# Reading a nanobody interface on a pentapeptide repeat protein, one mutation at a time

The surface in question is a patch of short strands and the loops between them on a pentapeptide repeat-containing protein from Eubacteriales. It mixes exposed lysines, one acidic residue, polar side chains and a modest apolar strip. The binder is a nanobody, a single antibody domain that reaches the target mainly through three loops: CDR1, CDR2 and CDR3. Everything said here about structure and binding comes from computation; nothing has been measured in a laboratory.

Target sequence: MNQEEFEKKLLEGVKDFRKCNFKRMEIIEKDLSGCNFEQASFEFCKFESLNLRELCMRGANLYCCNLSRLKVNGGDWRGVRIADSRMSEKRENRWTDFPRPLDFESQIQKCDFKNVNIQMCNIHSHIMNCVFQNVDFEHSDLRRSHFWQVMIKNSKMQRVNLQEMSFTGTITNSLLRESDFRASLIQNSYINKCDMLGGRYRNALIRNVKMERDAIDRSFELAIKENIRYQNVENKGAILREL

Starting nanobody sequence: QVQLQESGGGLVAAGGSLRLSCAASGNTDRINVMGWYRQAPGKERELVASIILSGITNYADSVKGRFTISRDNAKNTVYLAMASLKPEDTAVYYCAALLFGSRYYDPSNPASYNYWGQGTQVTVSS

The two are predicted to dock like this:
């Protein structure tokens, strides 16, 4: 499907785009609410300045896509795959080192996701200056993703694979139970009212982080900790040593 | 929307101390950075200090060692303890808040901040 054909179908009120293939599309300021992109494929596409309600993305594939200034409310994104060819690179993020638009990297920036089901996804992307509220990530694979200035609140993140990911921002009032943080980096962050029991933390680095009213257990002992401030943390037996 | 209310300004002799407070109210759960800016007569508004949720701070060179910013995340309140005050510190001091998800992120640039207080006057006499 090309740009002209897609835009025509949208004007005609078509909502069914299941299994369609989109390449180098620019979808800017269009109304995609209620559209069904189940198992659709997007390659090198740009989605910009969209208000999306109840979007179906089940099993869709996004390769080297740029999602910018999206407001997503509701919808089913279960089994979505988001990737590019370079997501195995850095785990470290610095506020001043945020790359300017690099061609053909998967990027999700300045987006607001609310009330979305993102279970069982494979998401390997740069996620920057985004807000996730009441989002279900359970059983998703987020390995090697880079989260920069991201807020996650009131969200379900149980049993999520976060190996080798990097994070700056805040996680508040969220369930992180039994998630895999091995070899991840969490830095310059505020973690508040989170259930972090039963996780995996071998070689995780947690640096310059404030933790307030979180729940942790002995699994957290394996994280490498540098400059952590604890306040009212429910500690179920972890010995908290810093380097 | 967020409302910011400063307090604690006033007149003080050189070498003295003041403590400013700024309480945020409204929809405060998206606040990332809180900071203090100041504007002296005839000058542009300049960064004094900023602090993120984790407690990491940034200070203007002119106030390092004399001013301390701190934050109570539960009360959504930021404080500025000012010591060894000089006449050059005379200005209107503004509290500012920068949110997650905003279009522009640079804590040292006033254009990045989404919300501002009304300001509180600090006057340091010779």
């Amino acid at each position: 499907m090309n740009q002209e054909e897609f835009e025509k179908k949208l004007l005609e009120g078509v909502k069914d785009f299941r299994k369609c293939n989109f390449k180098r599309m620019e979808i800017i300021e269009k109304d995609l609410s209620g559209c069904n992109f189940e198992q659709a494929s997007f390659e090198f596409c740009k989605f910009e300045s969209l208000n999306l309600r109840e979007l179906c993305m089940r099993g869709a594939n996004l390769y080297c896509c740029n999602l910018s200034r999206l407001k997503v409310n509701g919808g089913d994104w279960r089994g979505v795959r988001i990737a590019d060819s370079r997501m195995s690179e850095k785990r470290e993020n610095r506020w001043t080192d945020f790359p300017r638009p690099l061609d053909f990297e998967s990027q999700i920036q300045k987006c607001d996701f609310k009330n979305v089901n993102i279970q069982m996804c494979n998401i390997h992307s740069h996620i920057m200056n985004c807000v996730f509220q009441n989002v279900d990530f359970e059983h998703s694979d987020l390995r090697r993703s880079h989260f920069w200035q991201v807020m996650i609140k009131n969200s379900k993140m149980q049993r999520v694979n976060l190996q080798e990911m990097s994070f700056t921002g805040t996680i508040t009032n969220s369930l992180l139970r039994e998630s895999d943080f091995r070899a991840s980096l969490i830095q310059n962050s505020y973690i508040n009212k989170c259930d972090m029991l039963g996780g995996r933390y071998r070689n995780a680095l947690i640096r310059n982080v404030k933790m307030e009213r979180d729940a942790i257990d002995r699994s957290f002992e394996l994280a490498i900790k540098e400059n952590i401030r604890y306040q009212n943390v429910e500690n179920k037996g972890a010995i908290l040593r810093e380097l | 929307q967020v409302q910011l209310q400063e307090s604690g300004g006033g007149l003080v002799a050189a070498g003295g101390s003041l403590r400013l407070s700024c309480a945020a109210s409204g929809n405060t759960d998206r606040i990332n950075v809180m900071g203090w800016y100041r504007q002296a007569p005839g000058k542009e508004r300049e960064l004094v200090a900023s602090i993120i949720l984790s407690g990491i701070t940034n200070y203007a060179d002119s106030v390092k060692g004399r001013f301390t910013i701190s934050r109570d995340n539960a009360k959504n309140t930021v404080y500025l303890a000012m010591a060894s005050l000089k006449p050059e510190d005379t200005a209107v001091y503004y509290c500012a808040a920068l949110l997650f998800g905003s279009r522009y992120y640079d804590p040292s640039n006033p254009a990045s901040y989404n919300y501002w207080g009304q300001g509180t006057q600090v006057t340091v006499s010779s």

Residues are numbered sequentially along each chain, not by an antibody scheme. In the starting model, CDR1 supplies charge and polarity: binder D29 forms a salt bridge with target K153, R30 forms one with target D112, and N32 hydrogen-bonds to target Q149. CDR2 lays I52, L53, S54 and I56 along target residues T170, N188, S189, Y190 and N208. In CDR3, F100 covers a strip running from target Q149 to M151 and on to G169 and T170, Y105 rests on target W148 and Q149, and the stretch from G101 to R103 makes backbone hydrogen bonds to target N129 and K110.

Each step below changes the working design, which is the best version so far. A mutation is kept only if the prediction improves.

## Step 1: N32->H

In CDR1, N32->H swaps a small amide for a larger, ring-bearing side chain. The mutation is predicted to impair binding severely, so the starting design remains the working design. N32 hydrogen-bonds to target Q149, whereas the model finds no dependable placement for H32. The likely problem is size: a site that fits asparagine may not have room for the imidazole ring.

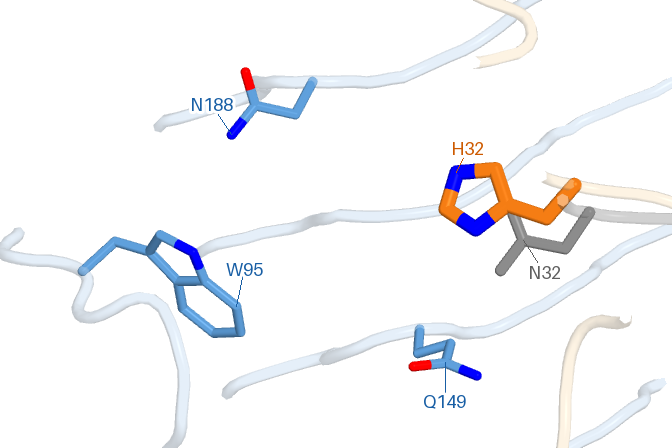
N32->H near target residues W95, Q149 and N188; the old side chain is gray, the new one orange and the target's residues blue. Throughout, dashed lines are the polar contacts of just the one model drawn; the discussion ignores those that don't recur across predictions.

## Step 2: R103->S

In CDR3, R103->S trades a long, positively charged side chain for a short, neutral one. The mutant is superior by the score and becomes the working design. R103 has a backbone hydrogen bond to target K110; S103 loses it and sits only loosely near target K110 and N129. Elsewhere, the backbone of binder S54 gains a hydrogen bond to target R229. A plausible reason for the gain is charge, since the mutation removes a positive group from the neighborhood of a target lysine.

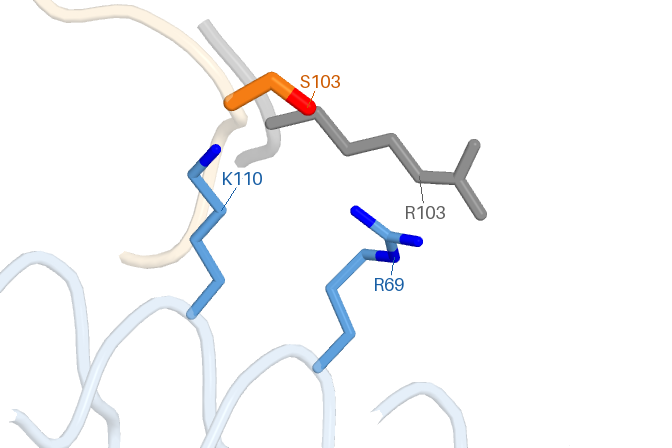
R103->S near target residues R69 and K110.

## Step 3: L53->S

L53->S, in CDR2, replaces a greasy side chain with a small polar one. It is expected to hurt binding badly, and the working design keeps L53. The leucine packs against target T170 and Y190. The serine still touches Y190 and hydrogen-bonds to T170, but binder I56 loses its contact with target N188. The new hydrogen bond probably doesn't repay the apolar contact given up with the leucine.

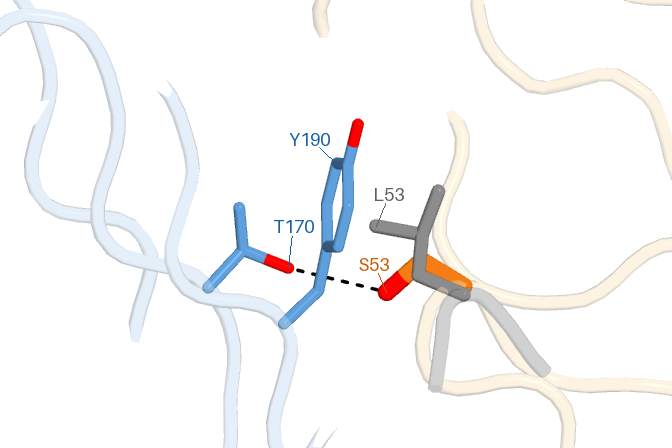
L53->S near target residues T170 and Y190.

## Step 4: Y104->D

Next to S103 in CDR3, Y104->D puts a negative charge where there was an aromatic ring. This mutation is predicted to improve binding, and it is carried forward. Y104 has no lasting contact with the target, while D104 forms a salt bridge with target K110. The backbone of binder S103 also gains a hydrogen bond to target N129. Opposite charges offer the simplest explanation: the aspartate gives the lysine a partner.

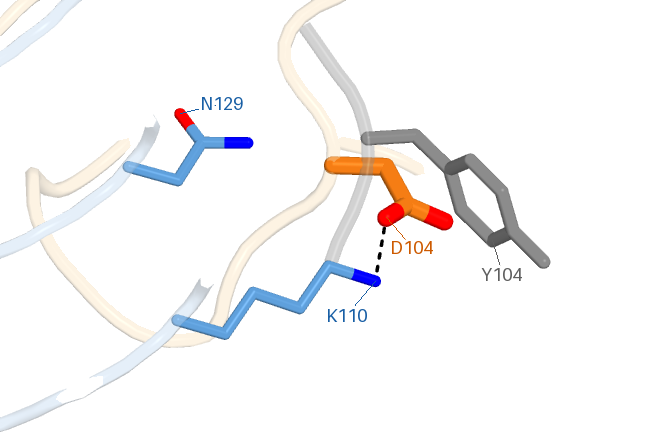
Y104->D near target residues K110 and N129.

## Step 5: L53->T + S54->R

Two neighbors in CDR2 change together: L53->T shortens an apolar side chain, and S54->R turns a small one into a long, charged one. The pair is a far poorer predicted binder, and neither mutation is kept. Before the change, L53 packs on target T170 and Y190, while S54 touches target N188 and S189 and its side chain hydrogen-bonds to the backbone of N208. Afterwards neither new residue can be placed reliably. The bulk of the arginine may be too much for this spot, but the step cannot divide the blame between the two.

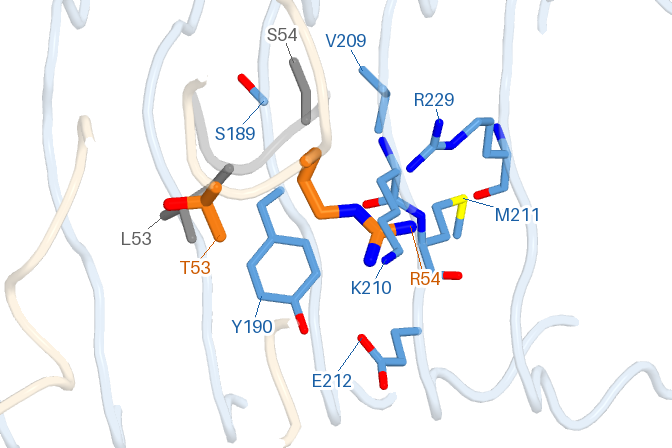
L53->T and S54->R, laid onto the earlier design's pose, near target residues S189, Y190, V209, K210, M211, E212 and R229.

## Step 6: D29->Y

D29->Y exchanges a compact, negatively charged CDR1 residue for a large aromatic one. By the score the mutant is far inferior, and D29 stays. The aspartate forms a salt bridge with target K153; the tyrosine has no trustworthy position in the model. Tyrosine cannot supply the negative charge that pairs with the lysine, which is probably part of the loss.

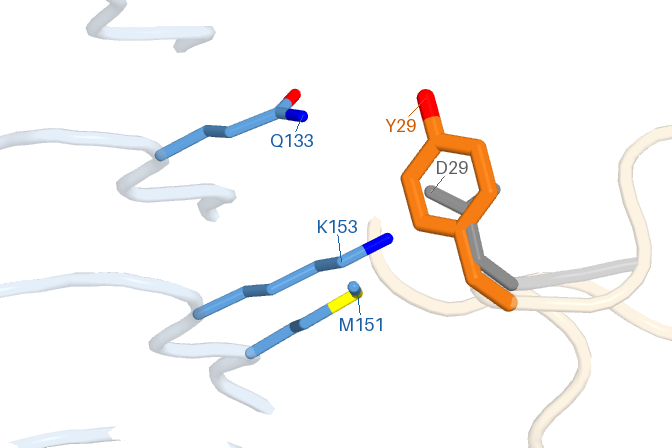
D29->Y, laid onto the earlier design's pose, near target residues Q133, M151 and K153.

## Step 7: Y105->H

Toward the far end of the CDR3 contacts, Y105->H replaces one aromatic ring with a smaller, more polar one. Predicted binding is essentially unchanged, so the working design keeps the tyrosine. Both side chains pack on target W148 and Q149, although the backbone hydrogen bond from binder S103 to target N129 disappears with histidine. The shared aromatic character may be why the swap is tolerated.

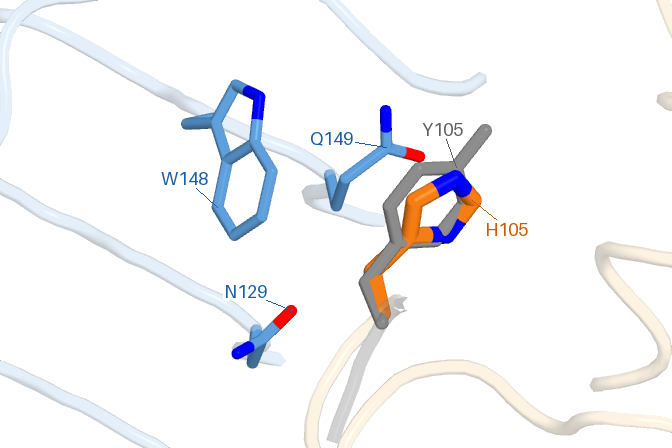
Y105->H near target residues N129, W148 and Q149.

## Step 8: D29->A

Position 29 changes again, this time with D29->A, which cuts the side chain down to a single methyl group. The mutation is predicted to diminish binding, and it is dropped. The salt bridge to target K153 goes, leaving A29 with only faint contact with target M151 and K153, and binder S54 no longer packs on target N188. Since alanine is small, bulk cannot be the trouble here; the missing negative charge is the more likely cause.

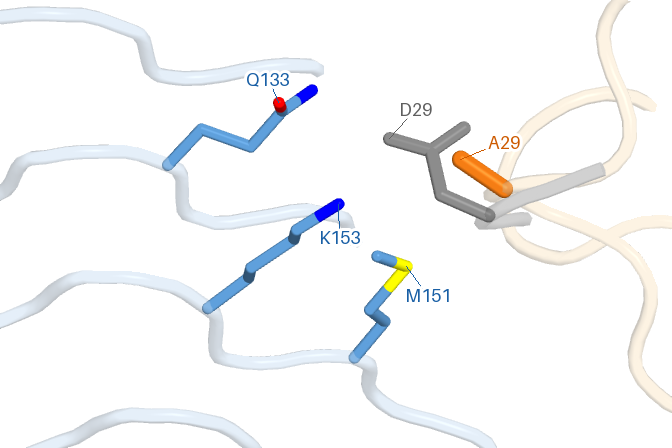
D29->A near target residues Q133, M151 and K153.

## Step 9: D29->Y + Y105->Q

This step joins D29->Y in CDR1 with Y105->Q in CDR3, which replaces an aromatic ring with a flexible amide. The double mutant is expected to bind far worse, and the working design stands. D29's salt bridge with target K153 and Y105's packing on target W148 and Q149 both give way to side chains the model cannot position with confidence. D29->Y alone already had an equally large predicted cost, so the result says little about glutamine at 105.

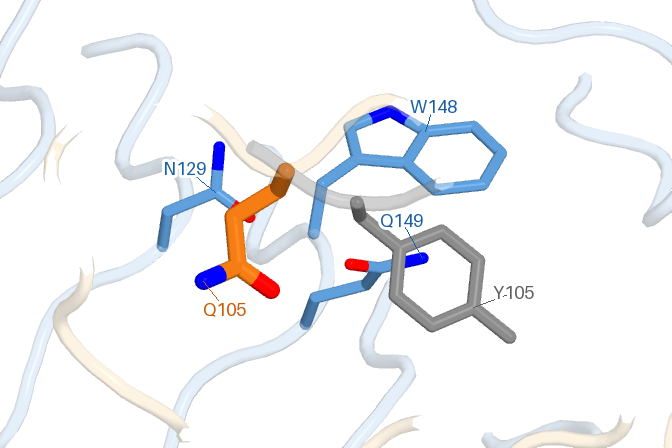
Y105->Q near target residues N129, W148 and Q149.

## Step 10: S103->R + D104->S

Here S103->R restores a positive charge in CDR3 while D104->S removes a negative one. Together they make a poorer predicted binder, and both are rejected. R103 keeps the backbone hydrogen bond to target N129, but S104 has only a hydrogen bond to target K110 where D104 has a salt bridge. Both changes make the loop more positive beside a lysine, a reasonable explanation for the loss, though their shares cannot be separated.

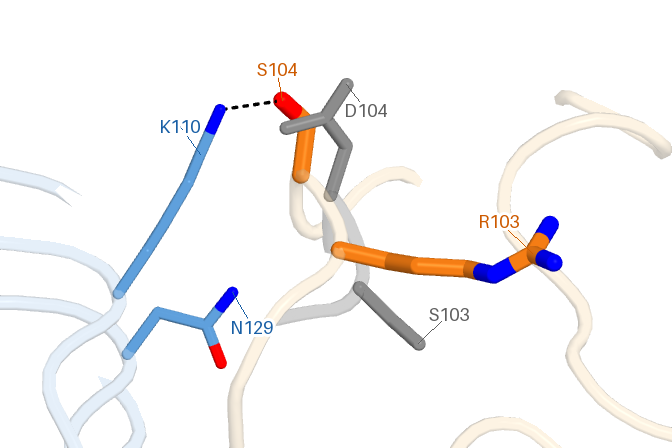
S103->R and D104->S near target residues K110 and N129.

## Step 11: R30->S + F100->I

R30->S removes a long, charged CDR1 side chain, and F100->I replaces a CDR3 aromatic ring with a branched aliphatic group. The combination is predicted to impair binding greatly, so neither enters the working design. R30 pairs with target D112 and packs on V131 and M151; F100 covers target Q149, V150, M151, G169 and T170. Neither replacement has a clear place in the model. The loss of R30's charge and of F100's ring could each contribute, and this pair cannot say which matters more.

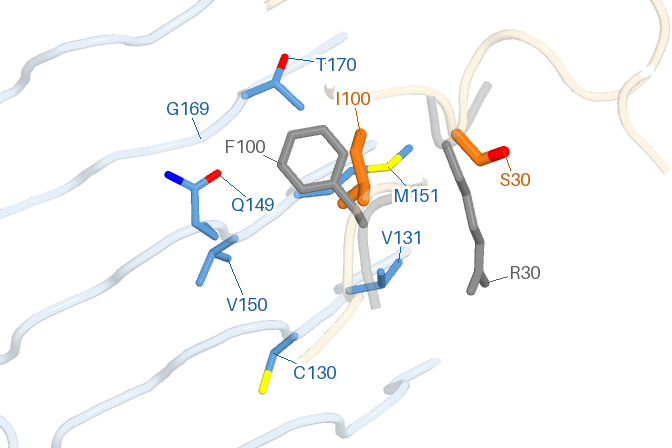
R30->S and F100->I, laid onto the earlier design's pose, near target residues C130, V131, Q149, V150, M151, G169 and T170.

## Step 12: R30->L

With R30->L, position 30 keeps some apolar bulk but loses its charge. The mutant is inferior by the score, and R30 is retained. Leucine still packs on target V131, but the salt bridge to target D112 and the contact with M151 are gone. Binder S54 also loses its packing on target N188, and S103 its backbone hydrogen bond to N129. The unpaired charge on D112 is a likely contributor, because greasy contact alone does not make up for it.

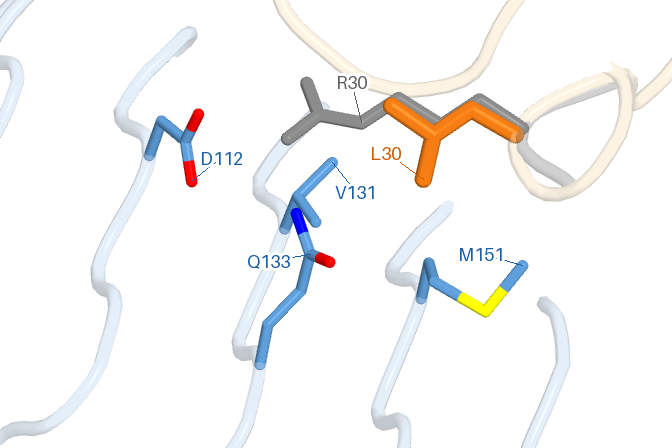
R30->L near target residues D112, V131, Q133 and M151.

## Step 13: I52->G + I56->L

Two CDR2 isoleucines change at once: I52->G removes a side chain altogether, and I56->L reshapes one of the same size. The pair is predicted to boost binding, and both mutations join the working design. The contacts do not explain why. I52 packs on target N188, but G52 has no lasting contact; I56 packs on target N208, while L56 only grazes N188. Fewer contacts accompany a better prediction, and the two mutations were not tested apart.

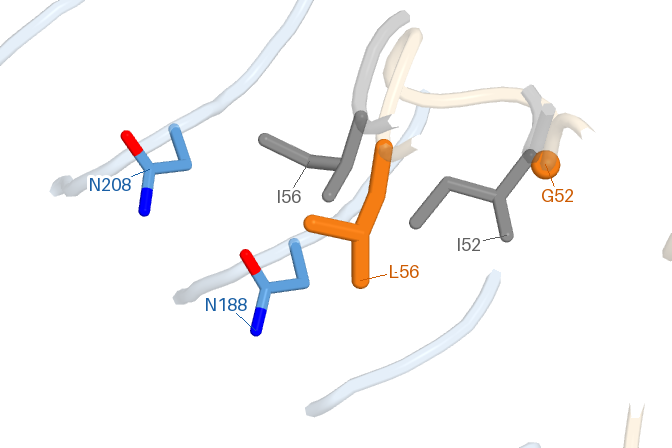
I52->G and I56->L near target residues N188 and N208.

## Step 14: S54->R

S54->R, met earlier as half of a pair, now stands alone in CDR2. It is expected to hurt binding severely, and S54 stays. The serine packs on target N188 and S189, whereas the arginine finds no reliable placement. Size is the likely obstacle, as a small side chain gives way to a long one. The result also shows that this mutation can be very costly without any change at position 53.

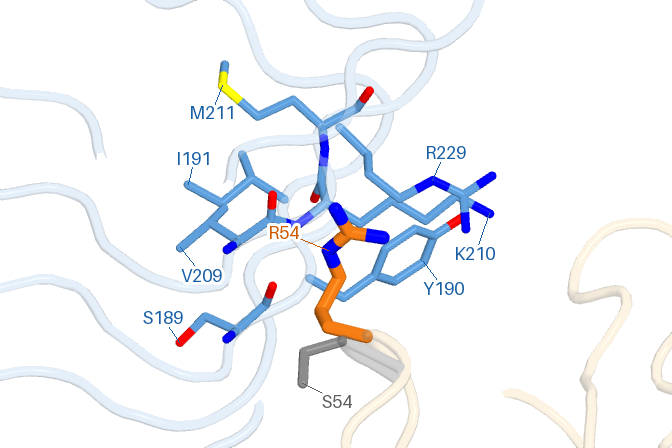
S54->R, laid onto the earlier design's pose, near target residues S189, Y190, I191, V209, K210, M211 and R229.

## Step 15: Y105->R + S108->G

In CDR3, Y105->R replaces an aromatic ring with a flexible, charged chain, and S108->G removes a small polar side chain. This double mutant is a poorer predicted binder and is not carried forward. R105 still packs on target W148 and Q149 and even adds a hydrogen bond to Q149, while position 108 has no steady target contact before or after. The listed contacts therefore don't account for the drop. Losing the aromatic ring may matter, but S108->G could also play a part.

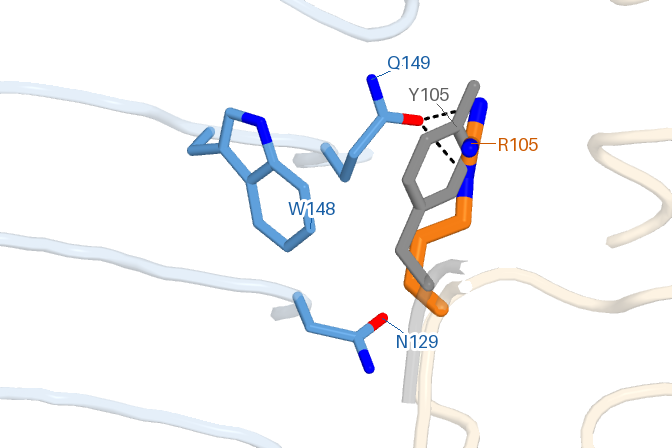
Y105->R near target residues N129, W148 and Q149.

## Step 16: Y105->H

Y105->H returns, now in the newer working design with G52 and L56. Once more the prediction barely moves, and the tyrosine is kept. Histidine packs on target W148 and Q149 just as tyrosine does. That agreement across two backgrounds strengthens the inference that either aromatic ring can serve here.

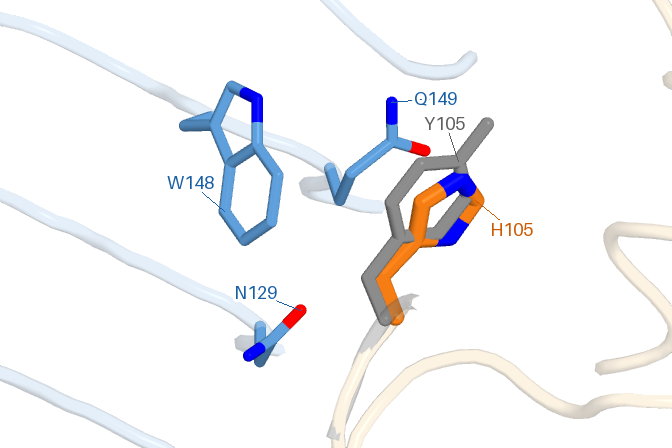
Y105->H in the newer background, near target residues N129, W148 and Q149.

## Step 17: F100->Y

At the center of the CDR3 contacts, F100->Y adds a hydroxyl group to an aromatic ring. Binding is predicted to stay about level, so F100 remains. Tyrosine keeps every packing contact, with target Q149, V150, M151, G169 and T170, and its side chain adds hydrogen bonds to both the side chain and the backbone of T170. Meanwhile, binder R30 loses its packing on target M151. The added polar contacts may simply be offset by that loss.

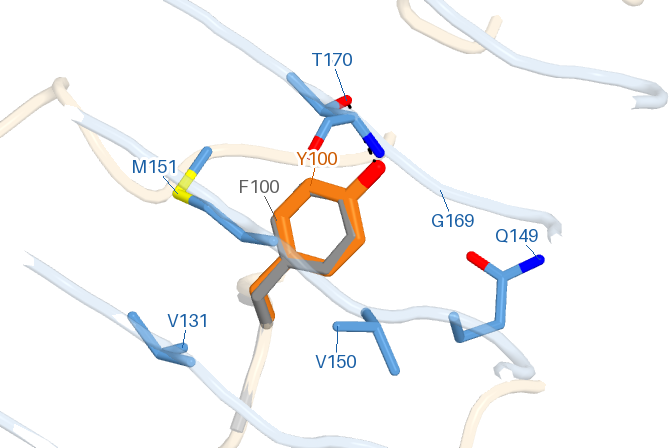
F100->Y near target residues V131, Q149, V150, M151, G169 and T170.

## The best design

The overall best is the working design reached at step 13. It differs from the start by R103->S, Y104->D, I52->G and I56->L, and is predicted to bind far better than the starting nanobody.

Final nanobody sequence: QVQLQESGGGLVAAGGSLRLSCAASGNTDRINVMGWYRQAPGKERELVASIGLSGLTNYADSVKGRFTISRDNAKNTVYLAMASLKPEDTAVYYCAALLFGSSDYDPSNPASYNYWGQGTQVTVSS

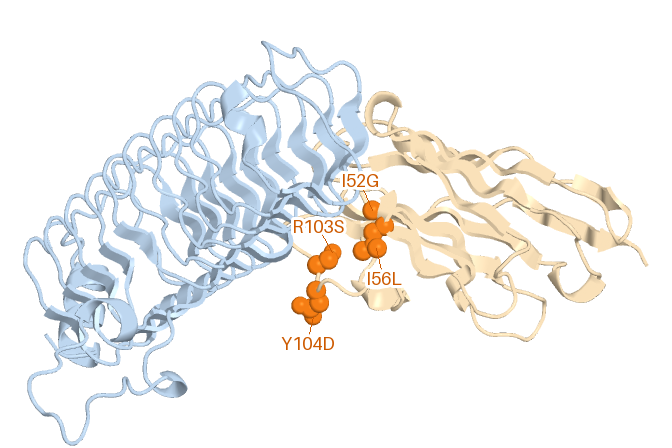
The whole final complex, with the target in pale blue, the binder in pale orange, and the side chains that differ from the start as orange spheres.

## What this target wants from a binder

The predictions favor matching the target's charges. A negative side chain at binder position 29 suits target K153: alanine and tyrosine both score worse there. A positive one at 30 suits target D112, with leucine worse alone and serine far worse alongside a second change. Aspartate at 104 suits target K110, and a small neutral residue at 103 looks preferable to arginine beside that lysine, although the return to arginine was tested only together with the loss of D104.

Between these charged contacts, the predictions favor an aromatic ring at 100, where phenylalanine and tyrosine are about equal, and another at 105, where tyrosine and histidine are. The non-aromatic replacements at both positions did worse, but always in company with another mutation. Leucine at 53 fits target T170 and Y190 better than serine does, and threonine also failed as part of a pair.

Space matters too. Binder position 54 favors a small serine, and arginine there is best avoided. Asparagine at 32 suits target Q149, while histidine does not. Glycine at 52 with leucine at 56 is favored as a pair, for reasons the contacts leave open. What to avoid, then, is bulk at 32 or 54, lost charge at 29 or 30, and extra positive charge near K110.